Q: The target is a DUF739 family protein from Catenibacterium sp., possibly a single domain of it.

Target sequence: MNEEISFDYSSLRGKIIEQFGTIKNFSEKWGHSYNTVSRKLNNKVSFSLQDIKETSKLLNIEPDEVPKYFFNLKVYKNKL

Starting nanobody, numbered sequentially along the chain: EVQLVESGGGLVQAGGSLRLSCVASGILFDDDLHAWYRQPPGNERDWVATILSNLYYYADSVKGRFTVSRDNAKNTLYLQMNSLEPEDTATYYCWDQQARIWGQGTLVTVSS

Predicted complex (target, then binder):
Amino acid sequence: MNEEISFDYSSLRGKIIEQFGTIKNFSEKWGHSYNTVSRKLNNKVSFSLQDIKETSKLLNIEPDEVPKYFFNLKVYKNKL
Amino acid sequence: EVQLVESGGGLVQAGGSLRLSCVASGILFDDDLHAWYRQPPGNERDWVATILSNLYYYADSVKGRFTVSRDNAKNTLYLQMNSLEPEDTATYYCWDQQARIWGQGTLVTVSS
Repeated sequence: MNEEISFDYSSLRGKIIEQFGTIKNFSEKWGHSYNTVSRKLNNKVSFSLQDIKETSKLLNIEPDEVPKYFFNLKVYKNKL
Repeated sequence: EVQLVESGGGLVQAGGSLRLSCVASGILFDDDLHAWYRQPPGNERDWVATILSNLYYYADSVKGRFTVSRDNAKNTLYLQMNSLEPEDTATYYCWDQQARIWGQGTLVTVSS
């Protein structure tokens, strides 16, 4: 079953804006280009294990919060 | 070709246990992110459990009842499901983050 399924990074985007103001500022602190970070947030490239560890430290995400930011799927309301 | 194949589903009475397996071919399970999701009949696919290196994460609805584990020698991801309830009825899917692929799913039906 090859239905397109994407992760919901809306909470992660909100956390980034709250703490860094822009995605660009966050990307600079993380050490990646804006394009690379944008592609991850848009489901074009996966967050790796290392990505999740590094971004969690930068954003002060506690271990019990990790699922909220990284593991939830988007709801496809208009694709039924 | 890269493939994930789930097995171990079936019909079980409430309070029972099942152990699901997900065998990978074409890739090796490693320290990257591997997960179980489930899709109840007529509903959205929801997150169940993730193993991320030596870290283990569980949805609140399954905490204390389900355990995810990995056996790298067998290239297999497991989901041990205890104290099953009718609400656990779903097709269970294995997910690999690096390859960005799903398995075909294994159906778990929990009867009262």

A: All structures and binding outcomes here come from prediction rather than measurement.

Q: The first trial is S53M/W95M. Does it weaken or strengthen binding to the target?

A: It weakens predicted binding, so the starting nanobody remains the working design. In CDR2, Met53 lies against the target's Leu49, as serine did. In CDR3, Met95 keeps tryptophan's contact with the target's Phe7 and adds Ile5. Elsewhere, the binder's Leu52 loses the target's Ile52, and its Arg100 loses a hydrogen bond to Asn43. Either replacement could be responsible.

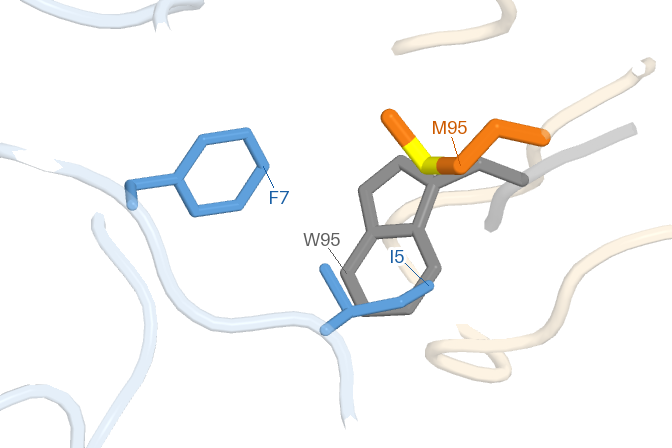
W95M beside the target's Ile5 and Phe7, with the old side chain gray, the new one orange and target residues blue. Each close-up shows one of several predicted models, with close polar atoms joined by dashes; the text follows the consensus of the predictions, so the two can differ.

Q: Say whether Y57F/Q97W hurts or helps binding.

A: It hurts predicted binding badly and is dropped. Tyr57 in CDR2 normally rests on the target's Val66, Pro67 and Phe71, while Gln97 in CDR3 hydrogen-bonds with the target's Ser46 and the backbone of Phe47. The variant has no reliable modelled placement, and this pair alone cannot show which replacement matters.

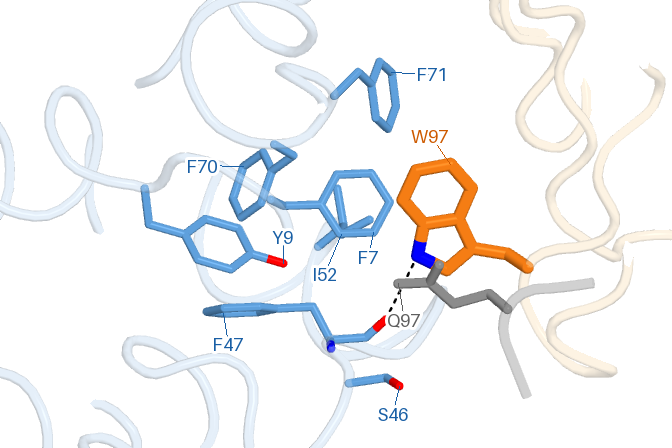
Q97W among target residues including Phe7, Ser46, Phe47 and Phe71.

Q: Should I prioritize D31E when choosing which binders to make?

A: No, predicted binding falls, and the working design is unchanged. This CDR1 position only grazes the target's Leu49, whether it holds aspartate or the longer glutamate. The contacts do not explain the decline.

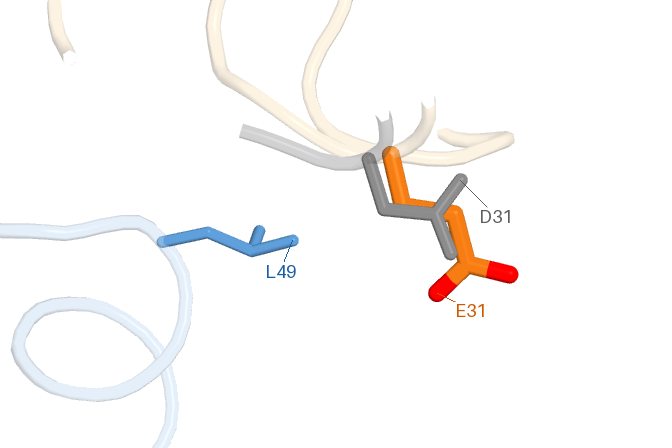
D31E near the target's Leu49.

Q: Is binding weaker or stronger with D32Q/R100K?

A: Much weaker in the prediction, so neither is kept. Asp32 in CDR1 only skims the target's Leu49, but Arg100 in CDR3 hydrogen-bonds to the target's Ser46 and the backbone of Asn43. Lysine may be unable to reproduce those bonds, though the complex is too uncertain to tell, and Gln32 could also be responsible.

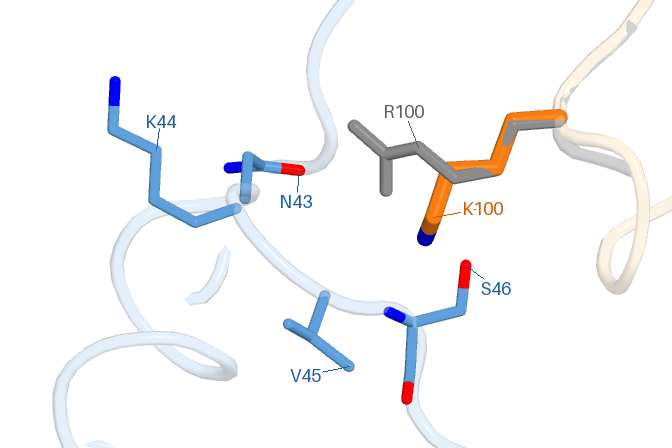
R100K, with the variant laid onto the earlier design's pose, beside the target's Asn43, Lys44, Val45 and Ser46.

Q: Does D31E/D32E hurt or help?

A: It helps predicted binding, and the pair enters the working design. The binder's Glu31 still hardly reaches the target's Leu49. Glu32, however, now sits against the target's Ser48 and Leu49 and hydrogen-bonds to the Leu49 backbone, probably because the extra methylene brings its carboxylate within reach. Since D31E alone was unfavorable, the gain appears to come from D32E.

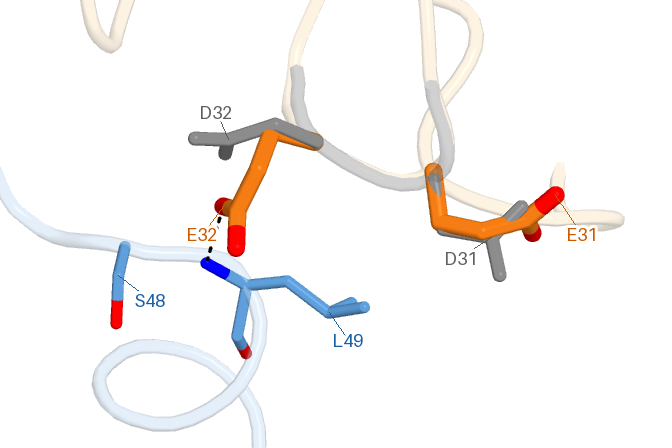
D32E and D31E beside the target's Ser48 and Leu49.

Q: Does R100M deserve priority?

A: Yes, predicted binding rises, and Met100 is carried forward. This CDR3 position gives up arginine's hydrogen bonds to the target's Asn43 and Ser46, and instead lies along Lys44, Val45 and Ser46. The binder's framework Tyr37 also gains contact with the target's Phe7. A flexible, uncharged side chain may suit this loop better than a positive charge next to Lys44.

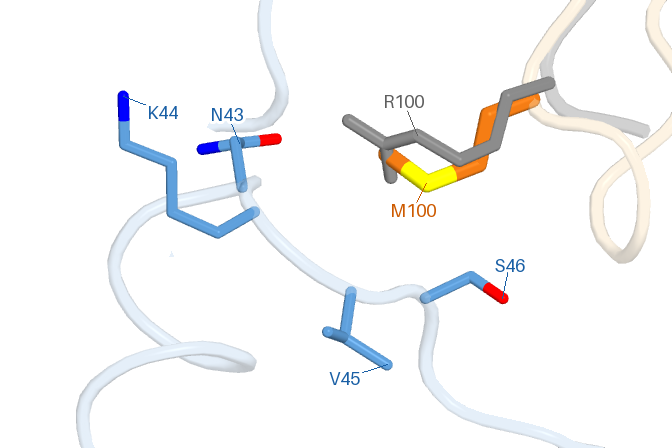
R100M along the target's Asn43, Lys44, Val45 and Ser46.

Q: Does E32M weaken or strengthen binding?

A: It greatly weakens predicted binding, so Glu32 stays. Glutamate touches the target's Leu49 and hydrogen-bonds to its backbone, whereas methionine finds no lasting contact. The binder's neighboring Leu33 also loses the target's Phe71. The two side chains are similar in length, which suggests that reach is useful here only with a group that can make the bond.

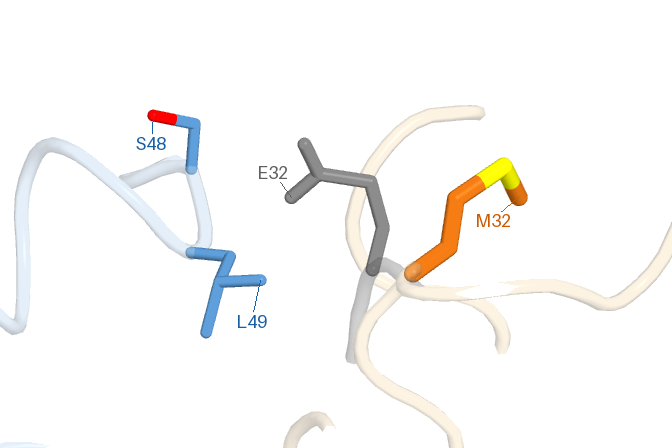
E32M near the target's Ser48 and Leu49.

Q: Say whether M100V hurts or helps.

A: It is predicted to hurt severely, and Met100 is retained. With valine, the nanobody has no dependable modelled position on the target. Methionine extends along the target's Lys44, Val45 and Ser46, and short, branched valine probably cannot span that stretch. Being nonpolar is apparently not enough.

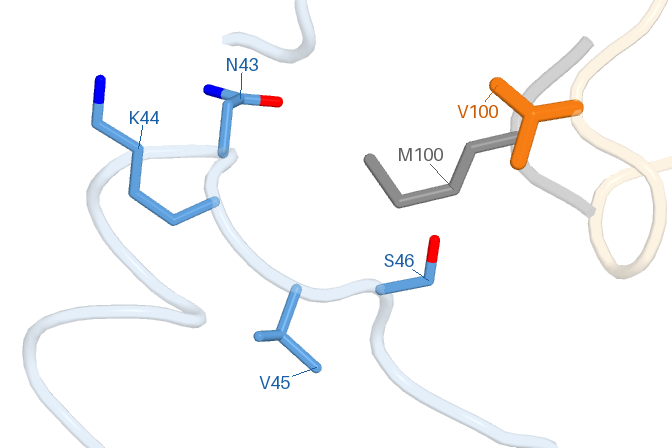
M100V beside the target's Asn43, Lys44, Val45 and Ser46.

Q: Should I put L52A high on my list?

A: Yes, predicted binding improves, and Ala52 joins the working design. In CDR2, leucine touched the target's Leu49 and Ile52, while alanine keeps only Leu49. The binder's Leu33 now reaches both, although its Glu32 and Ser53 no longer press against Leu49. The smaller side chain seems to make room for Leu33 to settle into this hydrophobic patch.

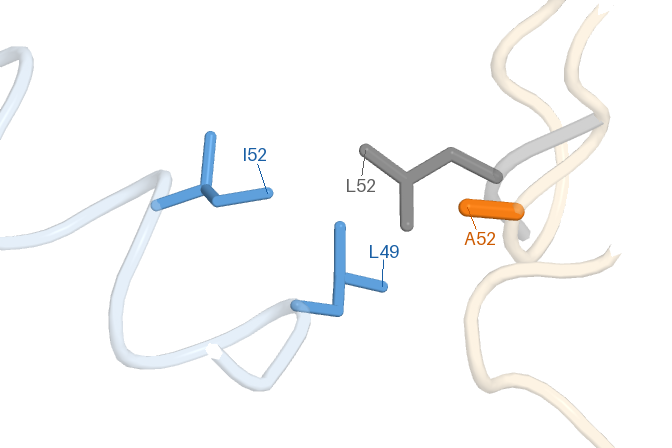
L52A beside the target's Leu49 and Ile52.

Q: Which way does L33K move binding?

A: Sharply down in the prediction, so it is set aside. Leu33 in CDR1 nestles among the target's Leu49, Ile52 and Phe71. Lysine keeps the latter two and hydrogen-bonds to the Phe47 backbone, but loses Leu49. The binder's Tyr37 and Met100 lose the target's Phe7 and Lys44, respectively, and its Gln97 bonds differently to Ser46. The new bond probably cannot repay the cost of placing a charge among nonpolar residues.

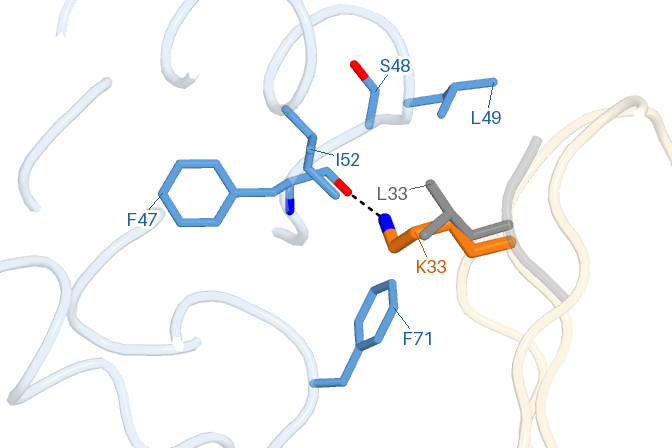
L33K among the target's Phe47, Ser48, Leu49, Ile52 and Phe71.

Q: Does Q98A hurt or help binding?

A: Neither, as predicted binding is about the same, and the working design keeps Gln98. Glutamine and alanine at this CDR3 position both just brush the target's Ser46, so the side chain seems to contribute little.

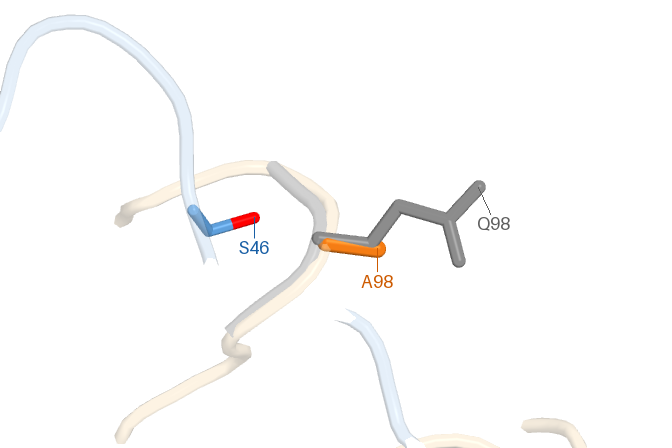
Q98A near the target's Ser46.

Q: Is L33E one to prioritize?

A: No, predicted binding falls steeply, and Leu33 remains. The variant yields no trustworthy arrangement of the complex. Glutamate would put a carboxylate where leucine meets the target's Leu49, Ile52 and Phe71. Together with the lysine result, this suggests that the patch tolerates neither charge.

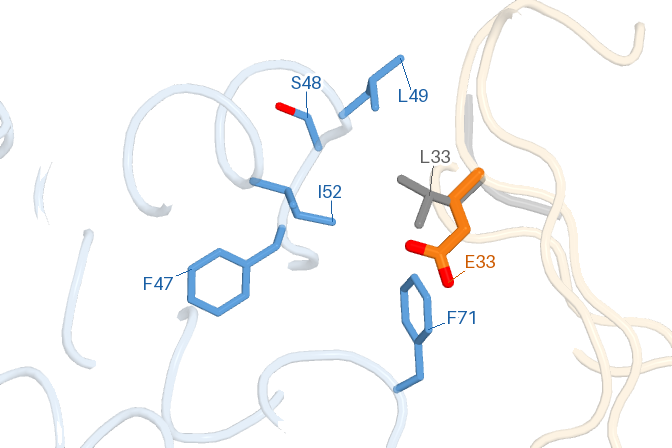
L33E with the target's Phe47, Ser48, Leu49, Ile52 and Phe71.

Q: Does L33S/A52M weaken or strengthen binding?

A: It weakens predicted binding and is not adopted. The binder's Ser33 gives up leucine's contacts with the target's Leu49 and Phe71, and scarcely reaches Ile52. Its Met52 covers both Leu49 and Ile52, and its Glu32 rests against Leu49 again. Moving the bulk from CDR1 to CDR2 may leave Phe71 less well covered, but the two effects cannot be separated.

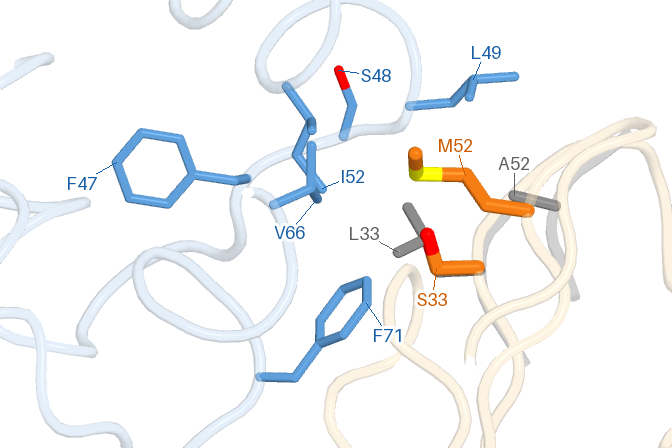
L33S and A52M among target residues including Leu49, Ile52 and Phe71.

Q: Say whether Y57F by itself hurts or helps.

A: Neither, with predicted binding roughly steady, so Tyr57 stays. Phenylalanine holds the same contacts with the target's Val66, Pro67 and Phe71, suggesting that the hydroxyl is dispensable. The binder's Met100 loses the target's Lys44 at no evident cost.

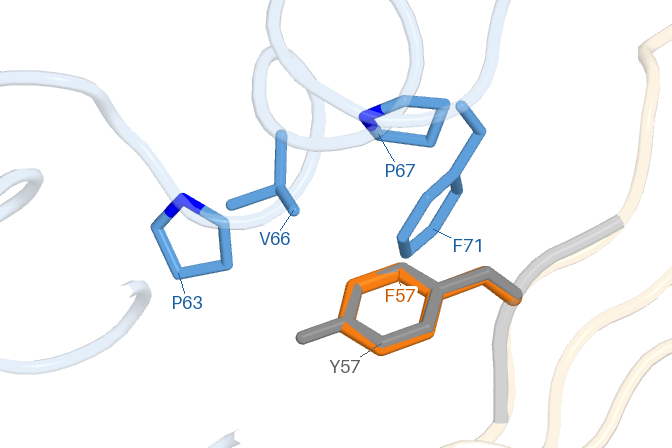
Y57F beside the target's Pro63, Val66, Pro67 and Phe71.

Q: Should I give Y57E priority?

A: No, predicted binding drops a long way, and it is discarded. Tyrosine covers the target's Val66, Pro67 and Phe71, while glutamate only skirts Pro63 and Pro67. The binder's Leu33 also loses the target's Ile52. This nonpolar surface appears to need the broad ring that tyrosine and phenylalanine share.

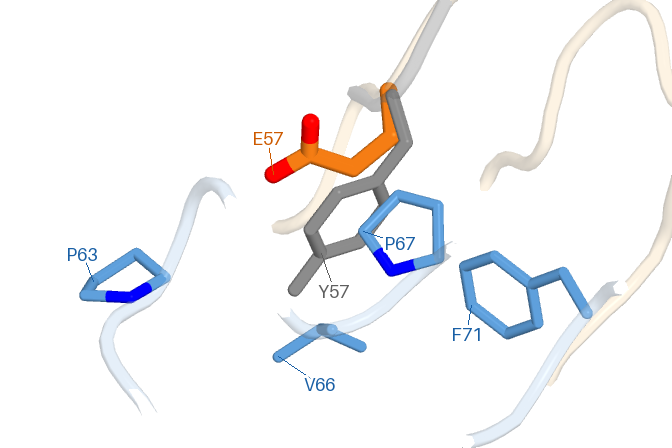
Y57E beside the target's Pro63, Val66, Pro67 and Phe71.

Q: Is binding weaker or stronger with E31K/Y57K?

A: Far weaker as modelled, with no convincing placement on the target, so the working design stands. The binder's Glu31 has only a glancing contact with the target's Leu49, whereas its Tyr57 covers Val66, Pro67 and Phe71. Losing that ring is the likelier cause, given Y57E, but the charge reversal at position 31 may contribute.

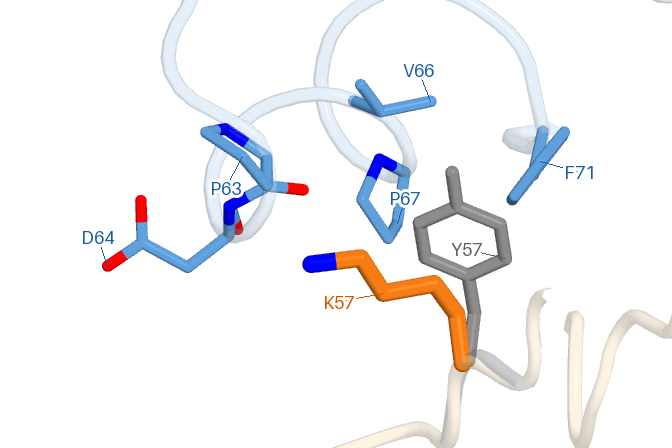
Y57K, with the variant laid onto the earlier design's pose, near the target's Pro63, Asp64, Val66, Pro67 and Phe71.

Q: Does Q97W by itself hurt or help?

A: It hurts predicted binding, and Gln97 is kept. Tryptophan still touches the target's Ser46, preserves the hydrogen bond from its own backbone to that residue, and adds Phe7 and Phe71. However, glutamine's bond to the Phe47 backbone disappears, and the binder's Met100 loses the target's Lys44. The extra aromatic contact apparently does not make up for that polar link. Q97W may thus account for part of the earlier Y57F/Q97W decline, though that trial began from a different design.

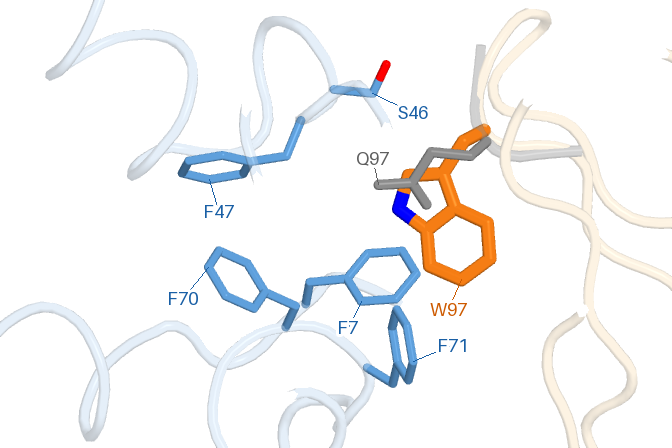
Q97W among the target's Phe7, Ser46, Phe47, Phe70 and Phe71.

Q: Which design comes out best overall?

A: The one carrying D31E/D32E/L52A/R100M. It has a confidently modelled interface and is predicted to bind far better than the starting nanobody.

Final sequence: EVQLVESGGGLVQAGGSLRLSCVASGILFDEELHAWYRQPPGNERDWVATIASNLYYYADSVKGRFTVSRDNAKNTLYLQMNSLEPEDTATYYCWDQQAMIWGQGTLVTVSS

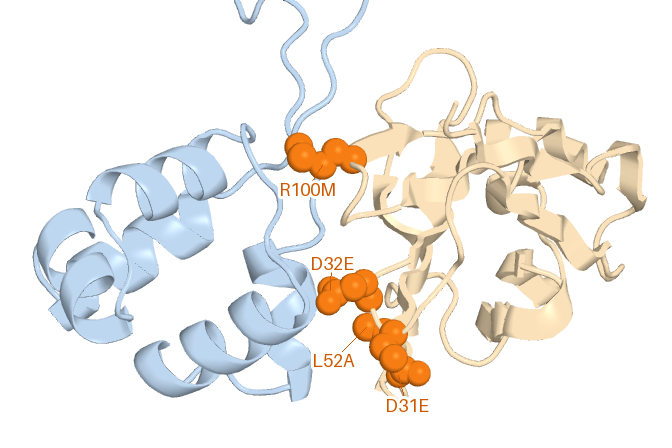
The whole final complex, with the target pale blue, the binder pale orange and the side chains that differ from the start as orange spheres.

Q: What does this target want from a binder?

A: The predictions favor nonpolar cover for the target's Leu49, Ile52, Val66, Pro67 and Phe71. On the binder, that means leucine at 33, a small residue such as alanine at 52 to leave it room, and tyrosine or phenylalanine at 57.

They also favor hydrogen bonds to the target's backbone, from the binder's Glu32 to Leu49 and from its Gln97 to Phe47. Binder position 100 does best with long, flexible methionine along the target's Lys44 to Ser46. Position 98 tolerates alanine, and Glu31 has no demonstrated benefit of its own.

The binder's framework residues Tyr37, Glu44, Arg45, Trp47 and Trp102, along with Thr50 and Trp95 in its loops, extend the modelled interface over the target's Ile5, Phe7, Pro67, Phe71, Leu73 and Val75. None is changed alone, so their individual importance is unknown.

The predictions argue against charged side chains at binder positions 33 and 57, a short, branched one at 100, and trading the backbone bonds made by Glu32 and Gln97 for hydrophobic bulk.